Target, a DUF664 domain-containing protein from Halobacillus: MALIFYEVESEKAFTSKIGELVWMMNHVRSVTVEEVRYLTVEALDQREDGGNSIGALLLHTAAIEYVHQVISFEHRDLNEKEAEQWGAALTLGEDAAEAIHSRPASFYIKQLEDVRSGTLERLKEKGDEWLFEQRTWPNGLVHNPYYLWFHVMEDEINHRGQIRALVRKSKSMN

Starting binder, a nanobody: QVQLQESGGGLVQAGGSLRLSCAASGNNVFLLLMGWYRQAPGKEREFVAAIFFDGDTNYADSVKGRFTISRDNAKNTVYLQMNSLKPEDTAVYYCASLINLYWGQGTQVTVSS

Folding the sequences together gives this model.
């Protein structure tokens, strides 16, 4: 009988719902990392017409998570240094192509790990009630941190699909 | 510190179109949530449209289907494409950064019948 490890559990360092969220975020990330960890620099840099490279998408994933730290924990826009660091990854397209290339998989994985470490440090300081803290954008839209952190996973899963398509094309071209 | 400058307003006939622009000035500026509001004489400022850094949009019911908000993150610029304009769209249009709440100076749009 095969051993199955698809049981969502609350990660111990966190309160109940936050711990389940962290488990899901980590699972999504582990699948992303396994898709890319052995890719060459050439494969990570490859682009289709008007598209984004795998490297750009990986750094975008880190940038999106970082932005949600700033929004959910600090309620502010990026400062000048943050915009300089993450702007190309957030924008994607030609700016990303010019700024994000010629890096090994370990570089992108490290960026993802460093941002995630900051996320986890901040989440350890919160209780489950924080996830349901009602917030309203000035345009009247209601949201909470739970939606924001679900959206981070949603965005990563979406871009992982794009990454998988690029990986498949890279292998068929060889 | 961050300044917002609107442009593209003017006089247009009913049924016409205008495109407003809002440029954010500053070194290494990246604003996460931008929007347009408008204020007609004697009325309160009202929400028109908003756009998140990732492209998600939201519109007031009165402009849905006629107005389109978009952004060019490389240029730190937000646009409002206004089609099928009506005299009731006449107002000063303000660009805003909505997380830190910065306002532009506004640009006049006048729609004549």
């Amino acid at each position: 009988m095969a051993l199955i490890f698809y049981e969502v559990e609350s990660e111990k360092a966190f309160t109940s719902k936050i711990g389940e969220l962290v488990w899901m975020m980590n699972h999504v990330r582990s699948v992303t990392v396994e898709e890319v960890r052995y890719l060459t620099v050439e494969a990570l840099d490859q682009r289709e017409d008007g598209g984004n490279s795998i490297g750009a998408l990986l750094l975008h994933t880190a940038a999106i998570e970082y932005v949600h730290q700033v929004i959910s924990f600090e309620h502010r826009d990026l400062n000048e240094k943050e915009a300089e660091q993450w702007g190309a990854a957030l924008t994607l397209g030609e700016d990303a192509a010019e700024a994000i290339h010629s890096r090994p998989a370990s570089f992108y994985i490290k960026q993802l790990e460093d941002v995630r470490s900051g996320t986890l440090e901040r989440l350890k300081e919160k209780g489950d009630e924080w996830l349901f803290e009602q917030r309203t954008w000035p345009n009247g839209l209601v949201h909470n941190p739970y939606y924001l952190w679900f959206h981070v996973m949603e965005d990563e899963i979406n871009h992982r699909g794009q990454i998988r398509a690029l990986v498949r094309k890279s292998k068929s071209m060889n | 510190q961050v300044q917002l400058q609107e442009s593209g307003g003017g006089l247009v006939q009913a049924g016409g179109s205008l495109r407003l622009s809002c440029a954010a000035s500053g070194n290494n500026v990246f604003l996460l949530l931008m929007g347009w509001y408008r204020q007609a004489p004697g009325k309160e400022r009202e929400f028109v449209a908003a756009i998140f850094f990732d492209g998600d949009t939201n519109y007031a019911d009165s402009v849905k289907g006629r107005f389109t908000i978009s952004r060019d993150n490389a240029k730190n610029t937000v646009y409002l494409q206004m089609n099928s304009l009506k005299p009731e769209d006449t107002a000063v249009y303000y660009c805003a950064s909505l997380i830190n709440l910065y306002w532009g100076q506004g640009t006049q749009v006048t729609v004549s019948s």

The site spans target helices bearing Ile64, Val67, Ile71 and Leu90, a loop from His75 to Asn79, and a strand and loop around Trp137 and Pro138. Numbering runs sequentially along each chain, not by an antibody scheme. All structures and outcomes here are computed predictions, with no measured affinities behind them. Each step edits the best binder so far, called the parent.

## Step 1: Positions 29, 33 and 58

What follows from changing valine 29 to glycine, leucine 33 to methionine and asparagine 58 to phenylalanine? The old residues respectively graze target Ala83, lie against Trp137 and meet Leu141.

The combination is predicted to strengthen binding and becomes the parent. Met33 reaches target Pro138 as well as Trp137, Phe58 keeps Leu141, and binder Phe30 gains a backbone hydrogen bond to target Leu78. Glycine's flexibility may let CDR1 settle closer.

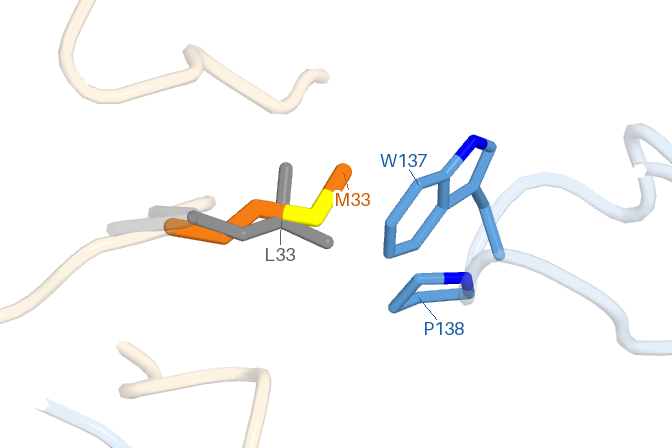
Leucine 33 to methionine beside Trp137 and Pro138, with the old side chain gray, the new one orange and target residues blue. Throughout, dashed lines are the polar contacts of just the one model drawn; the text counts only contacts that most of the models share.

## Step 2: Positions 31, 52 and 97

How do leucine 31 to proline, phenylalanine 52 to isoleucine and serine 97 to aspartate fare? Leu31 rests on target Asp77, Ser97 brushes it, and Phe52 meets target Trp137.

They are predicted to weaken binding sharply. Pro31 only grazes target Asp77, Ile52 finds no steady partner, and Asp97 brings a like charge near Asp77. Lost packing and repulsion probably both contribute.

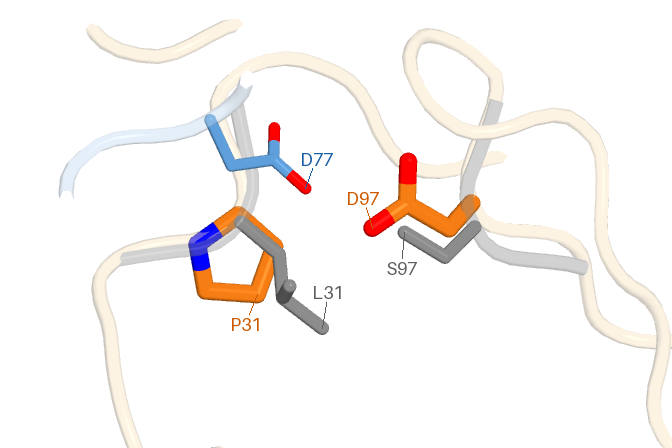
Leucine 31 to proline and serine 97 to aspartate near target Asp77.

## Step 3: Positions 29, 32 and 58

Consider glycine 29 to tyrosine, leucine 32 to glutamate and phenylalanine 58 to asparagine. Gly29 skims target Leu78 through Glu80 and Ala83, while Phe58 meets Leu141. Leu32 nestles against target Val67, Ile71 and Asp77, its backbone hydrogen-bonding to Asp77. What happens?

The set is predicted to be very damaging, and the model cannot place the binder reliably. Glutamate plausibly suits neither the greasy helix face nor the nearby acid.

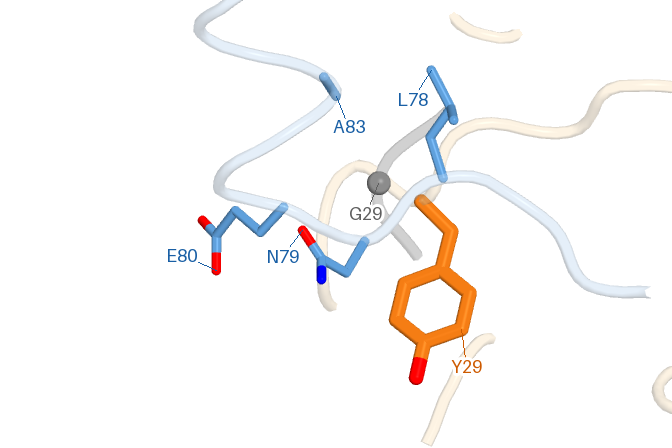
Glycine 29 to tyrosine, overlaid on the parent's pose near target Leu78, Asn79, Glu80 and Ala83.

## Step 4: Positions 29, 32 and 53

What about glycine 29 to threonine, leucine 32 to tryptophan and phenylalanine 53 to tyrosine? Gly29 skims the target's Leu78 loop, Leu32 sits on Val67 and Ile71, and Phe53 covers Ile64, Val67 and Leu90.

Predicted binding weakens greatly. Trp32 spreads onto target Ile64 and His68, while Tyr53 leaves Ile64 and Val67 and hydrogen-bonds to Thr91. Binder Phe30 loses its backbone bond, suggesting that the added bulk displaces CDR1.

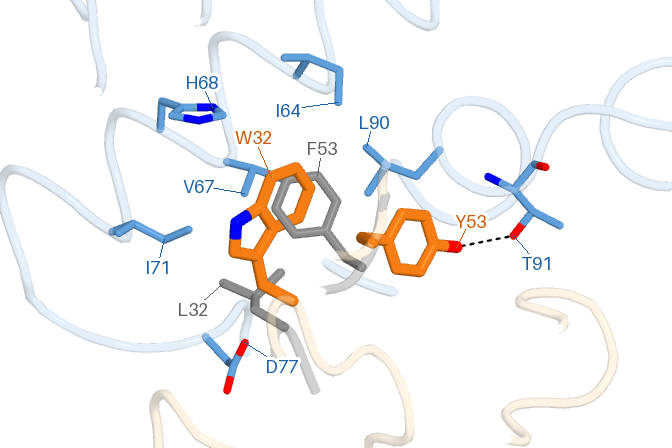
Leucine 32 to tryptophan and phenylalanine 53 to tyrosine among target Ile64, Val67, His68, Ile71, Leu90 and Thr91.

## Step 5: Positions 31 and 33

Leu31 leans on target Asp77, and Met33 on Trp137 and Pro138. Where do leucine 31 to histidine and methionine 33 to tryptophan lead?

A large loss of binding is predicted. His31 scarcely reaches target Asp77, Trp33 misses Pro138, and binder Phe52 comes off Trp137. The rigid tryptophan may crowd its neighbor.

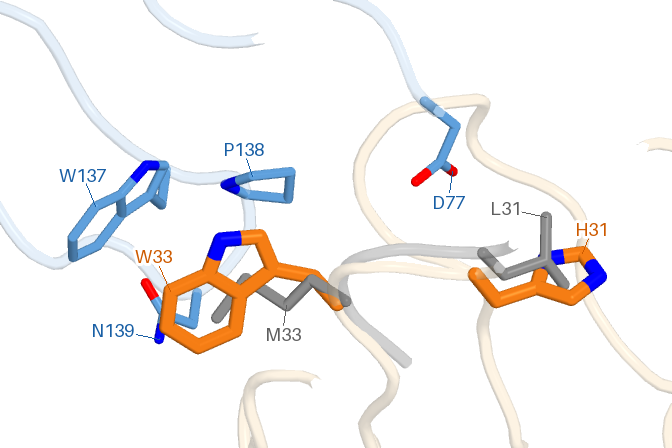
Methionine 33 to tryptophan and leucine 31 to histidine near target Asp77, Trp137 and Pro138.

## Step 6: Positions 30, 53 and 58

What do phenylalanine 30 to lysine, phenylalanine 53 to leucine and phenylalanine 58 to arginine do? Phe30 lies across target Leu78, Ala83, Gly87 and Leu90, Phe53 across Ile64, Val67 and Leu90, and Phe58 on Leu141.

Together they are predicted to be severely damaging, and no dependable pose emerges. Charged or smaller side chains likely cover these nonpolar surfaces poorly.

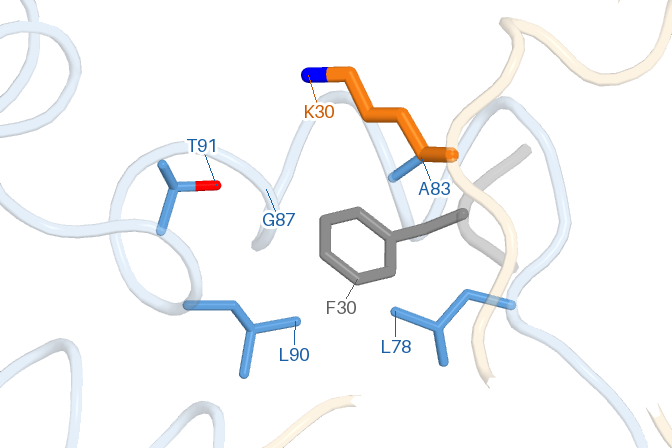
Phenylalanine 30 to lysine, overlaid on the parent's pose near target Leu78, Ala83, Gly87 and Leu90.

## Step 7: Positions 29 and 32

With Gly29 skimming the target's Leu78 loop and Leu32 against Val67, Ile71 and Asp77, what comes of glycine 29 to arginine and leucine 32 to aspartate?

The pair is predicted to weaken binding drastically, leaving the pose uncertain. Burying aspartate beside target Asp77 is probably costly, and arginine may not fit.

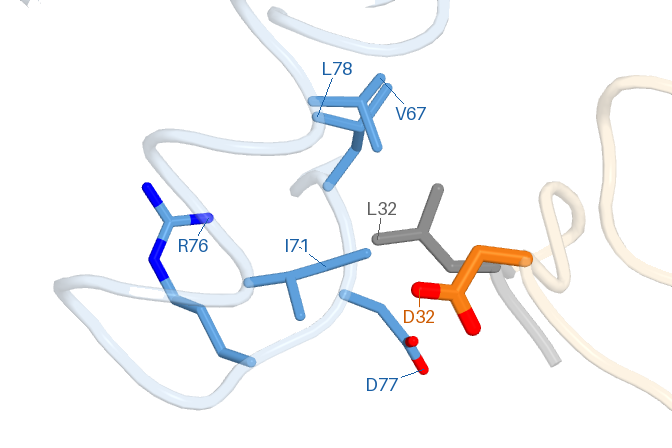
Leucine 32 to aspartate near target Val67, Ile71 and Asp77.

## Step 8: Positions 29 and 31

How much do glycine 29 to serine and leucine 31 to methionine matter? Gly29 lightly touches the target's Leu78 loop and Ala83, and Leu31 rests on Asp77.

The edits are predicted to be damaging. Ser29 grazes target Leu78 and Ala83, and Met31 only brushes Asp77. Binder Phe30 again loses its backbone bond, hinting that this loop shape depends on glycine.

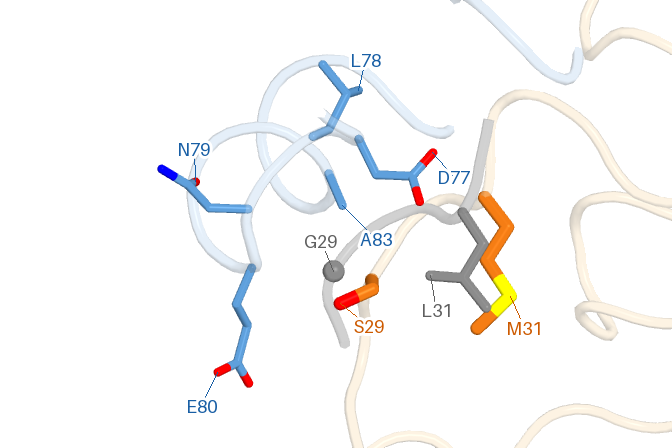
Glycine 29 to serine and leucine 31 to methionine near target Asp77, Leu78 and Ala83.

## Step 9: Positions 32 and 98

Leu32 meets target Val67, Ile71 and Asp77, and Leu98 meets Pro138. What results from leucine 32 to histidine and leucine 98 to isoleucine?

Predicted binding falls steeply, and the binder's placement becomes unclear. A polar ring against the hydrophobic helix is a likely cause, though isoleucine's branching could contribute.

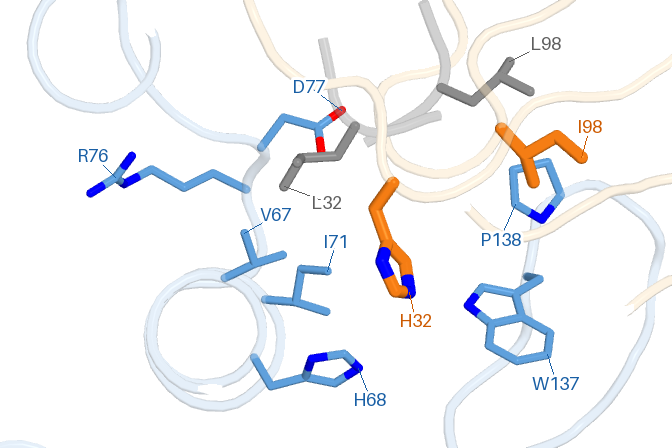
Leucine 32 to histidine and leucine 98 to isoleucine near target Val67, Ile71, Asp77 and Pro138.

## Step 10: Positions 28, 58 and 98

What of asparagine 28 to alanine, phenylalanine 58 to valine and leucine 98 to phenylalanine? Asn28 has no steady partner, Phe58 touches target Leu141, and Leu98 touches Pro138.

This set is predicted to be advantageous and becomes the parent. Ala28 brushes target Leu78, Val58 keeps Leu141, and Phe98 lies on Pro138, a natural partner for an aromatic ring. Binder Ile99 gains target Ile71, and binder Asn100 forms a backbone hydrogen bond to target Asp77, so CDR3 may sit better.

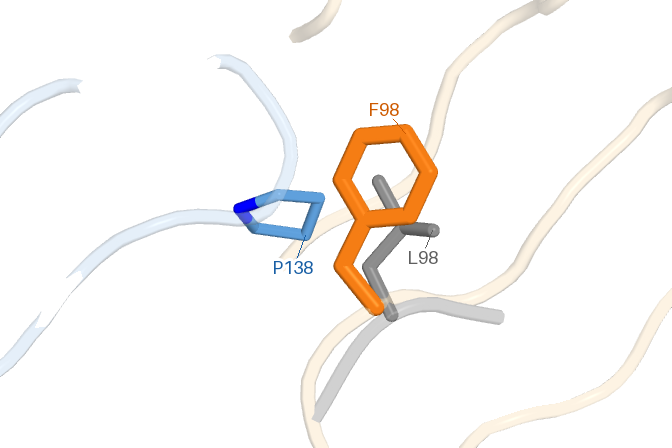
Leucine 98 to phenylalanine beside target Pro138.

## Step 11: Positions 52, 53 and 99

Take phenylalanine 52 to tryptophan, phenylalanine 53 to lysine and isoleucine 99 to glutamate. Phe52 meets target Trp137, Phe53 the helix from Ile64 to Ile71, and Ile99 meets Ile71, Arg76 and Trp137. How does the binder respond?

The change is predicted to be highly damaging, with no trustworthy pose. Glutamate might pair with target Arg76, but burying charges on nonpolar surfaces probably costs more.

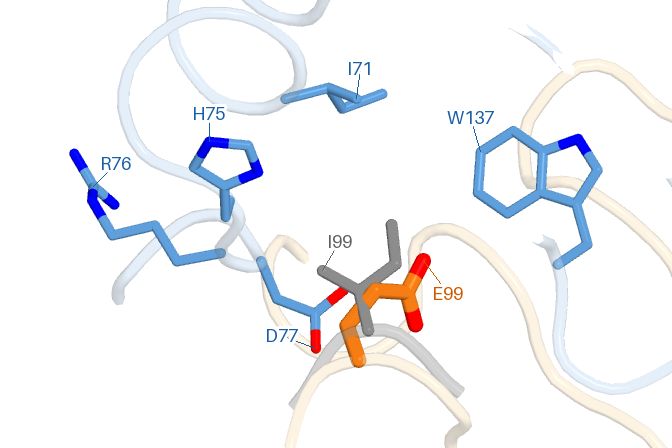
Isoleucine 99 to glutamate, overlaid on the parent's pose near target Ile71, Arg76 and Trp137.

## Step 12: Positions 58 and 99

Val58 touches target Leu141, while Ile99 touches Ile71, Arg76 and Trp137. What do valine 58 to phenylalanine and isoleucine 99 to tyrosine bring?

They are predicted to strengthen binding, giving a new parent. Phe58 now lies on target Trp137 and Asn139, Tyr99 on Ile71, His75 and Arg76, and binder Phe52 shifts to target Ile71. Broader aromatic packing seems to outweigh a lost hydrogen bond from binder Tyr37 to target Pro138.

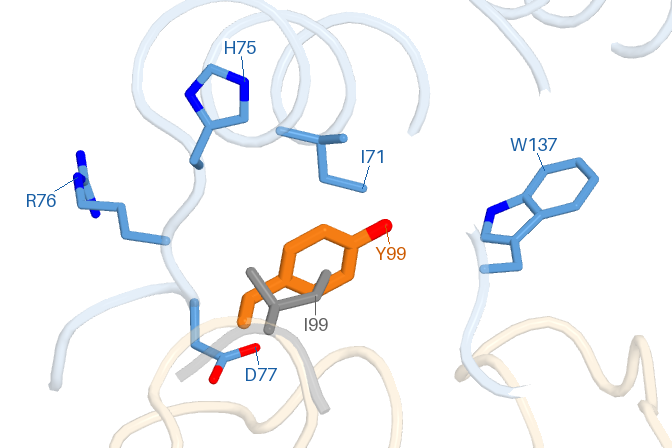
Isoleucine 99 to tyrosine near target Ile71, His75 and Arg76.

## Step 13: Positions 27, 58 and 99

What follows asparagine 27 to lysine, phenylalanine 58 to valine and tyrosine 99 to asparagine? Asn27 meets target Glu80, Phe58 meets Trp137 and Asn139, and Tyr99 meets Ile71, His75 and Arg76.

Much weaker binding is predicted. Lys27 hardly touches target Glu80 despite their opposite charges, Val58 keeps only Asn139, and Asn99 just grazes His75 and Thr136. The smaller residues at 58 and 99 probably leave gaps.

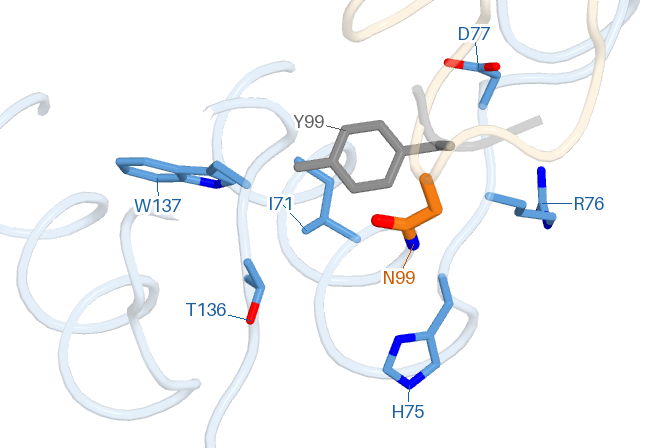
Tyrosine 99 to asparagine near target Ile71, His75, Arg76 and Thr136.

## Step 14: Positions 33 and 99

Met33 rests on target Pro138, and Tyr99 on Ile71, His75 and Arg76. How does methionine 33 to leucine combine with tyrosine 99 to asparagine?

The pair is predicted to be strongly damaging. Leu33 keeps target Pro138, while Asn99 touches Arg76 and hydrogen-bonds to Asp77. That bond apparently cannot replace the ring's packing.

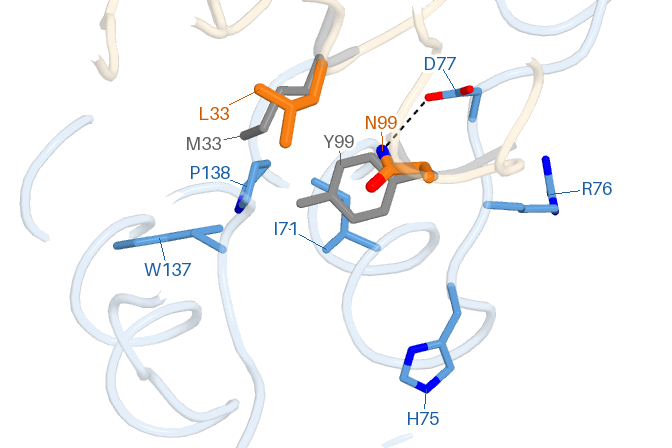
Tyrosine 99 to asparagine and methionine 33 to leucine near target Arg76, Asp77 and Pro138.

## Step 15: Positions 29, 32 and 50

What happens with glycine 29 to arginine, leucine 32 to arginine and alanine 50 to valine? Gly29 skims the target's Leu78 loop, Leu32 meets Val67, Ile71 and Asp77, and Ala50 meets Pro138.

These edits are predicted to weaken binding severely, and the pose is unresolved. Despite nearby target acids, arginine is probably too large at 29 and too polar at 32.

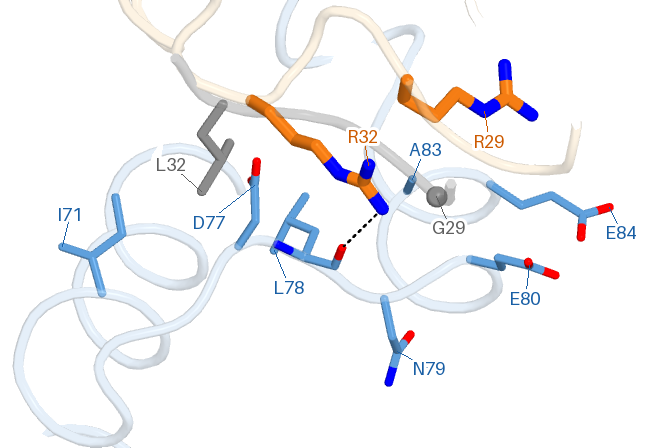
Leucine 32 to arginine and glycine 29 to arginine near target Ile71, Asp77, Glu80 and Glu84.

## The resulting design

The best design comes from step 12 and carries Ala28, Gly29, Met33, Phe58, Phe98 and Tyr99. It is predicted to bind far better than the start, through a confidently modelled interface.

Its sequence: QVQLQESGGGLVQAGGSLRLSCAASGNAGFLLMMGWYRQAPGKEREFVAAIFFDGDTFYADSVKGRFTISRDNAKNTVYLQMNSLKPEDTAVYYCASFYNLYWGQGTQVTVSS

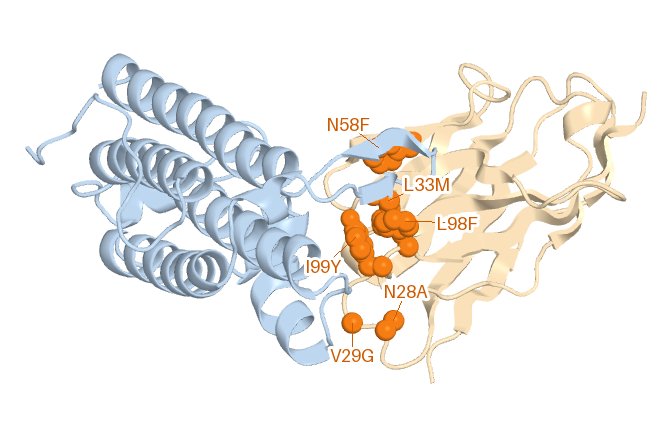
The final complex, with the target pale blue, the binder pale orange and side chains that differ from the start as orange spheres.

## What this target wants

Since edits always come in groups, preferences at single positions are inferences. The predictions favor hydrophobic cover on the target's helices: binder Phe30 against Ala83, Gly87 and Leu90, Leu32 against Val67 and Ile71, Phe52 against Ile71, and Phe53 against Ile64, Val67 and Leu90. Binder Gly29 appears to support Phe30's backbone bond to target Leu78, while binder Leu31, Leu32 and Asn100 hold target Asp77.

They also favor binder Met33 and Phe98 on target Pro138, and an aromatic at 99 against target Ile71, His75 and Arg76. Position 58 accepts valine or phenylalanine, with the ring preferred alongside Tyr99.

They argue against side chains at 29, polar or oversized residues at 32, charges on the hydrophobic patches, acids near target Asp77, and trading broad packing for an isolated hydrogen bond.